The target is 30S ribosomal protein S2, or possibly one domain of it.

Target sequence: MEAKFNRGDIVRILSNEVQPQYVGKIGRISKVYPSYSEKLGNSFVYRVNVGGKLLQGVACERDIELTNK

Starting nanobody, numbered sequentially along the chain: DVQLVESGGGLVNPGGSLRLSCAASGRTISTYSVGWFRQAPGKEREFVVAIYGDVIAKDAVSLEGRFTISRDNAKNTVYLQINSLRPEDTAVYYCASPRGRRSTVYVDVSEYAYWGQGTLVTVSS

Backbone model:
């Protein structure tokens, strides 16, 4: 199973409950973690860097989108 | 006050299994991220696996298929099932929880505030 996003991908933040000030900002995927939930099964979650800062916690697929790809 | 107490560590042969427990008091663990970390001699504490709600995140390189996290809400306890134990799994295992309520899984040591004292797992060669 492949991750939808890879380390280095440039993404737009679509949602972030913990740090809503980053919604709409552009970030870079810094690391990809395998994930599991009963609803989605096997999937992936992501650490995101914005302007040199790692955002708190992980983002799910629904929280981000690729930009210019 | 929030307390986490790990148990279940011990000496095991390679290929064996252990179930570690993290009993929590002072908060309802089901509404917070809970992570398992380990620290081998001479190394930094490293992420193993974490759970928040129904979402699990794992370290990709070292843990595929051998480490399973689960939660028993009635007992306010999180478990780590470790199968197919190897000598390189020898470490002190810690459970942890963040300071405040959050809506995500945390994977870094710096994101956790409450730590148990740890439980030692030793895998003989």

All structures and binding outcomes described here are computed, not measured.

The R102I mutant's predicted affinity for the target is maintained. R102, in the binder's CDR3, rests against target V18, and isoleucine does the same. The long, charged side chain therefore seems dispensable, but the edit brings no clear gain and is not carried forward.

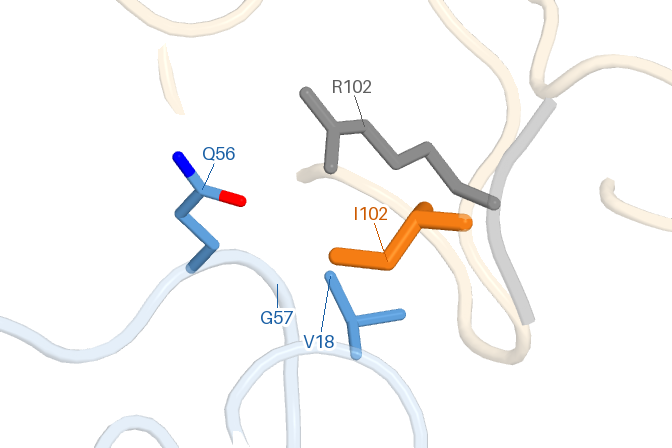
R102I near target V18, Q56 and G57, with the old side chain in gray, the new one in orange and target residues in blue. In every panel, a dashed line is a polar contact in that particular model; the discussion ignores those that don't recur across predictions.

There is reason to expect that D54T, in CDR2, makes binding weaker. The aspartate only grazes target Y36, S37, E38 and K39, and threonine stays loosely near all but K39. Losing a negative charge near that lysine may matter, though such faint contacts offer no firm explanation.

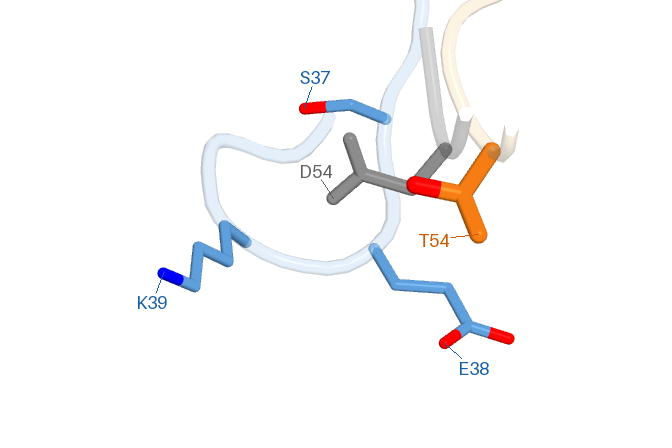
D54T with target S37, E38 and K39.

Where I56L is made, the binder's predicted affinity slips. This CDR2 residue forms backbone hydrogen bonds with target S35 and Y36, and also lies against Y36. Leucine keeps all of this and adds contact with S35, so the contacts do not explain the loss. One possibility is that β-branched isoleucine better supports the extended backbone needed to pair with a target strand.

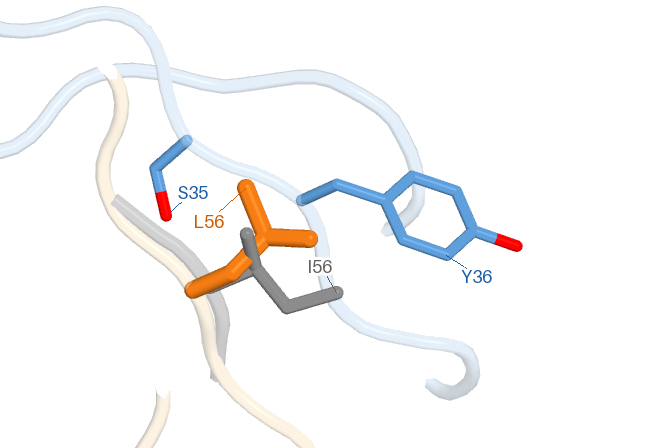
I56L with target S35 and Y36.

The T104Y mutant's computed affinity decreases. In CDR3, T104 touches target V18 and hydrogen bonds to the backbone of target V58. Tyrosine leans against V58 but gives up both original interactions. Its hydroxyl sits much farther from the main chain, so it is probably a poor substitute for a short polar residue here.

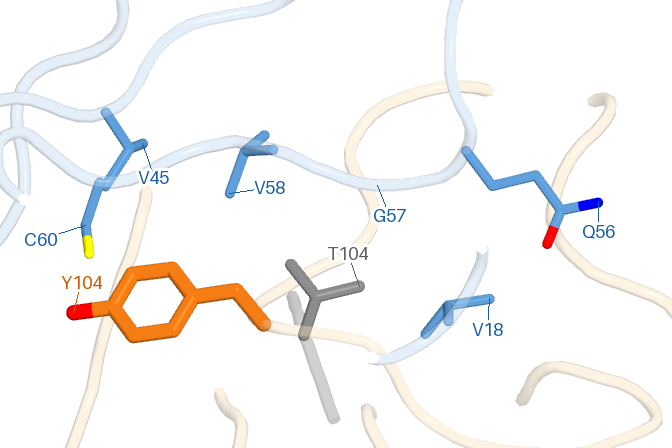
T104Y with target V18, V45, Q56, G57, V58 and C60.

D108E, also in CDR3, is expected to make binding weaker. Aspartate forms a salt bridge with target R47, and glutamate retains it while adding close contact with the same arginine. The loss is not evident from these contacts, although a longer, more flexible side chain may cost more to hold in place.

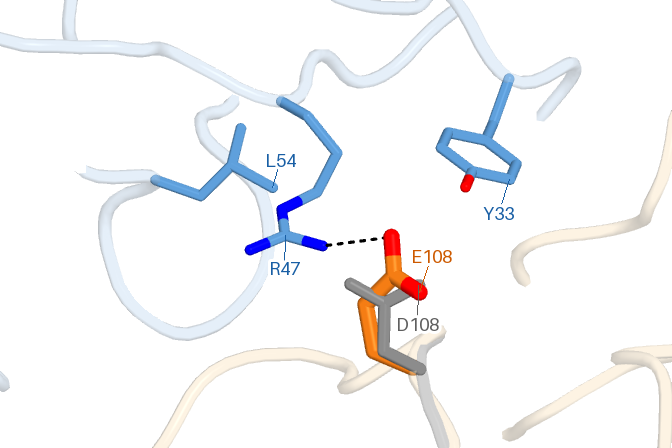
D108E with target Y33, R47 and L54.

With V105A, modelled affinity slips. Both valine and alanine at this CDR3 position make a backbone-to-backbone hydrogen bond with target V58. Since that bond survives, the cause may lie within the binder, where valine could help hold the loop in its binding shape.

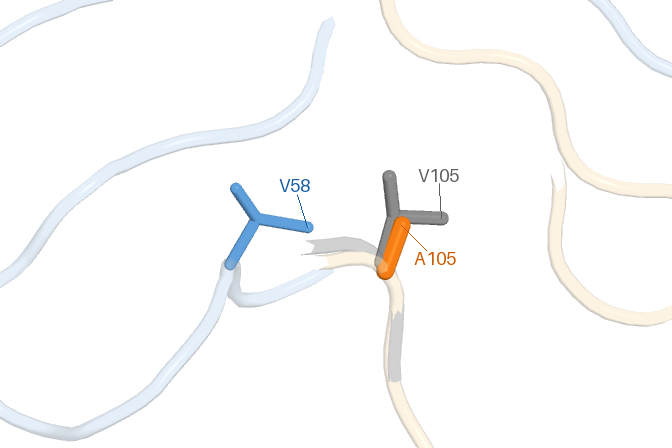
V105A with target V58.

The Y106W mutant's predicted affinity decreases. Y106 of CDR3 lies against target Q56 and G57, where glycine's lack of a side chain lets a flat ring approach the backbone. The tryptophan mutant cannot be placed reliably on the target. Its larger ring may not fit, but that remains a guess.

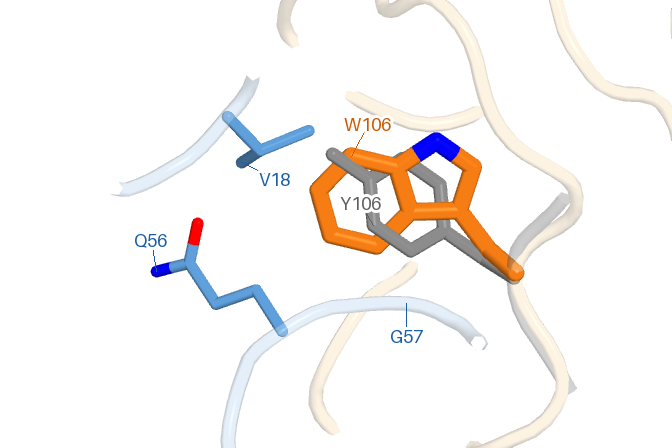
Y106W with target V18, Q56 and G57.

There is reason to expect that E111H makes binding far weaker. This CDR3 glutamate does two jobs, forming a salt bridge with target R47 and a hydrogen bond to the backbone of target G57. The mutant yields no trustworthy bound structure, but histidine has no negative charge to offer the arginine, a plausible cause of so large a loss.

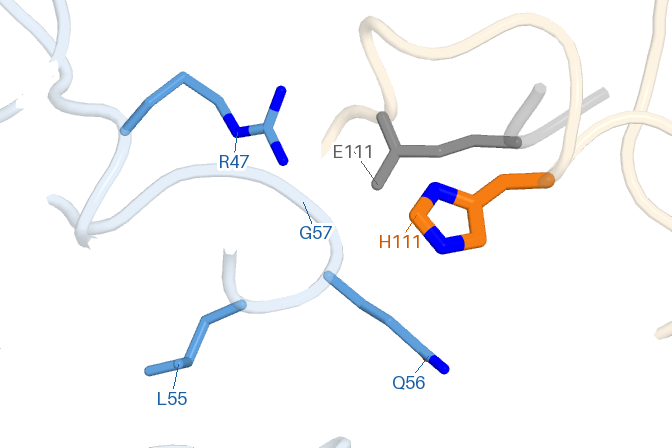
E111H with target R47, L55, Q56 and G57.

Where A57H is made, predicted affinity falls steeply. The CDR2 alanine makes only light contact with target P34, S35 and V45. How the histidine mutant would sit is uncertain, though a bulky, polar ring may be hard to accommodate in this partly hydrophobic spot.

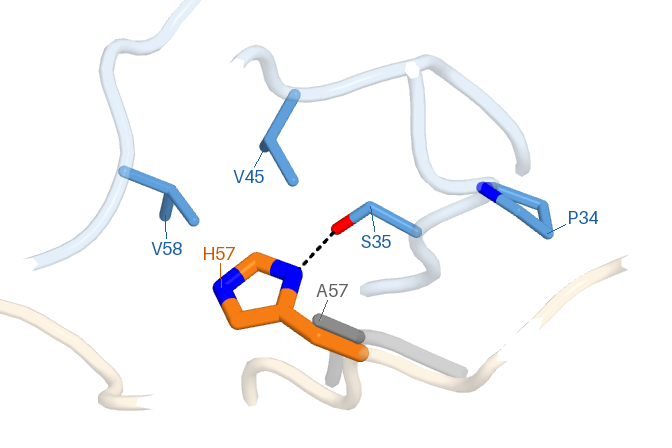
A57H with target P34, S35, V45 and V58.

The D59E mutant's computed affinity is maintained. Either acid at this CDR2 position forms a salt bridge with target K31, whose flexible side chain can presumably adjust to the difference in reach. With nothing clearly gained, the parent sequence is still the starting nanobody.

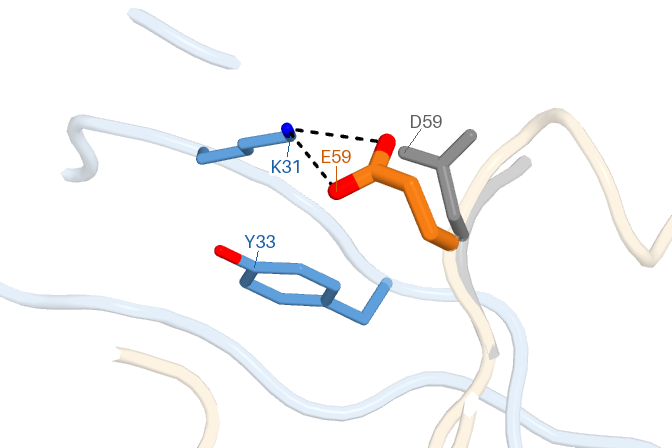
D59E with target K31 and Y33.

I56W is expected to make binding weaker. Like leucine, tryptophan preserves the backbone hydrogen bonds to target S35 and Y36 and presses against both residues. Both replacements add contact yet fare worse, which is consistent with a preference for isoleucine's branching over extra surface.

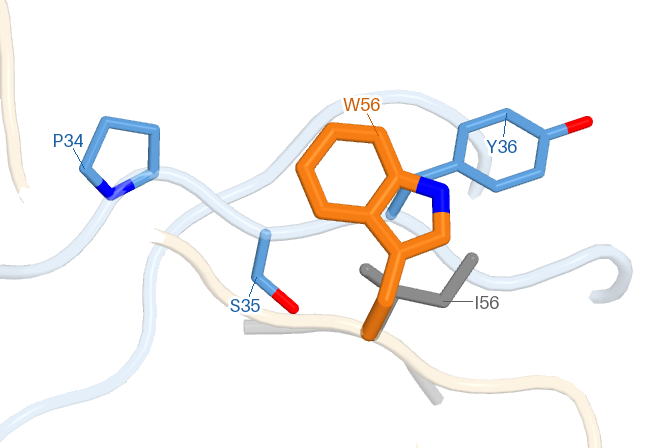
I56W with target P34, S35 and Y36.

Where R102S is made, the binder's predicted affinity climbs. Arginine touches target V18, whereas serine has no consistent contact with the target, so no new interaction accounts for the gain. Isoleucine removed the charge without helping, which suggests that serine's small size or polarity suits the loop. R102S enters the parent sequence.

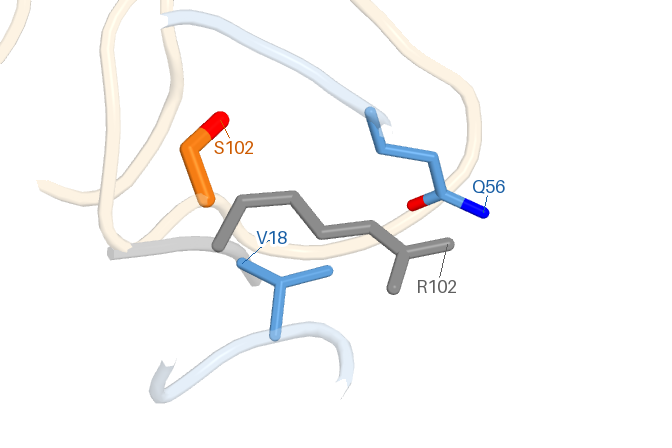
R102S with target V18 and Q56.

The A57V mutant's predicted affinity increases. Where alanine only brushes the target, valine nestles against target Y33 and V45. A compact hydrophobic side chain appears to fill space that alanine leaves open, without the bulk or polarity of histidine. The backbone hydrogen bond from binder I56 to target S35 is lost, but the balance is favorable and A57V is carried forward.

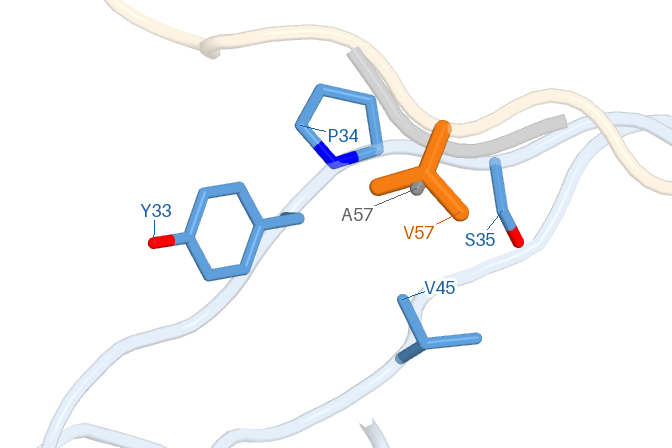
A57V with target Y33, P34, S35 and V45.

There is reason to expect that E111Y makes binding far weaker. Tyrosine contacts target Q56 but forfeits the salt bridge to target R47 and the hydrogen bond to target G57. Binder I56 regains its bond to target S35, evidently too little to compensate. Two different replacements now point to the importance of the carboxylate at position 111.

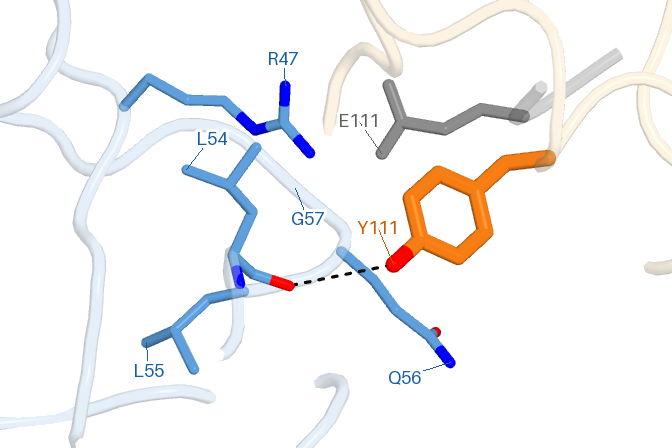
E111Y with target R47, L54, L55, Q56 and G57.

With V55L, in CDR2, modelled affinity climbs. Valine skims target Y36 and S37, while the longer leucine also reaches toward target S35, V45 and C60. These contacts are all light, but some extra cover for hydrophobic V45 and C60 may explain the gain, which comes despite loss of the salt bridge between binder D59 and target K31. V55L joins R102S and A57V in the parent sequence.

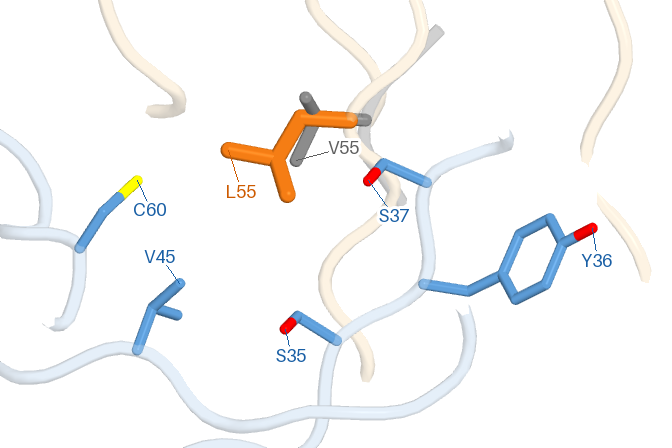
V55L with target S35, Y36, S37, V45 and C60.

The L55F mutant's predicted affinity decreases. Phenylalanine turns leucine's light touches on target S35, S37, V45 and C60 into firm contacts. Binder D59 also recovers its salt bridge with target K31, and binder T104 gains contact with target V18. However, binder D54 now sits close to target E38, and repulsion between these acids, or crowding by the ring, may outweigh the additions. Leucine stays.

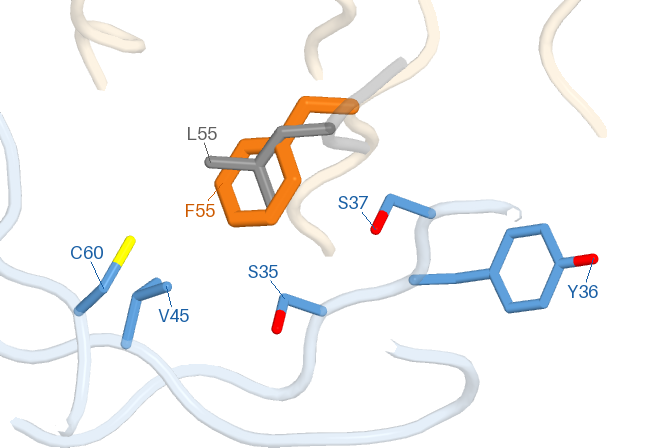
L55F with target S35, Y36, S37, V45 and C60.

K58F, in CDR2, is expected to make binding stronger. Lysine contributes a backbone-to-backbone hydrogen bond with target P34. Phenylalanine keeps that bond and settles against the proline, a pairing that often suits aromatic rings. In addition, binder framework residue V61 gains contact with P34, and the salt bridge from binder D59 to target K31 returns. Any of these may contribute, and K58F is kept.

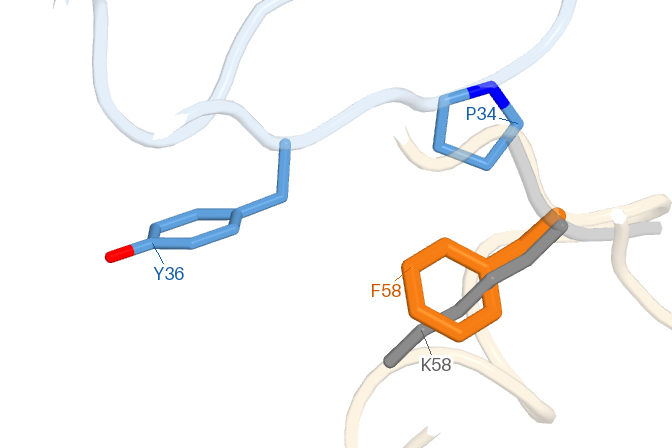
K58F with target P34 and Y36.

The best design overall combines V55L, A57V, K58F and R102S. It is predicted to bind far better than the starting nanobody, and its interface is modelled with confidence.

Final sequence: DVQLVESGGGLVNPGGSLRLSCAASGRTISTYSVGWFRQAPGKEREFVVAIYGDLIVFDAVSLEGRFTISRDNAKNTVYLQINSLRPEDTAVYYCASPRGRSSTVYVDVSEYAYWGQGTLVTVSS

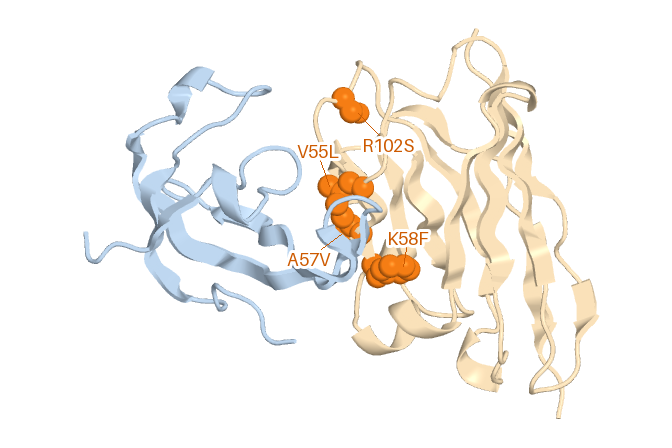
The whole final complex, with the target in pale blue, the binder in pale orange and side chains that differ from the start as orange spheres.

For this target, the predictions favor a binder that pairs its backbone with the target's and adds side chains of well-matched size. In CDR2, binder positions 56 and 58 hydrogen bond to target Y36 and P34. Isoleucine is preferred at 56 and an aromatic ring at 58, with valine at 57 against target Y33 and V45 and leucine at 55 near target V45 and C60. Either acid at binder position 59 can meet target K31, while framework residues F47 and V61 touch target Y33 and P34, respectively.

In CDR3, the predictions favor keeping T104 and V105 bonded to the backbone of target V58, Y106 against target Q56 and G57, and V107 among target Y33, R47 and V58. Target R47 is best served by the binder's D108 and E111, and binder position 102 does best with a small serine that needs no steady contact.

The edits to avoid most are replacing the binder's E111 with an uncharged ring and putting histidine at 57. Larger rings at binder positions 55, 56, 104 and 106 are also disfavored, as are D54T, I56L, V105A and D108E. Several of these add contact yet lower predicted affinity, so fit appears to matter more than the amount of surface touched.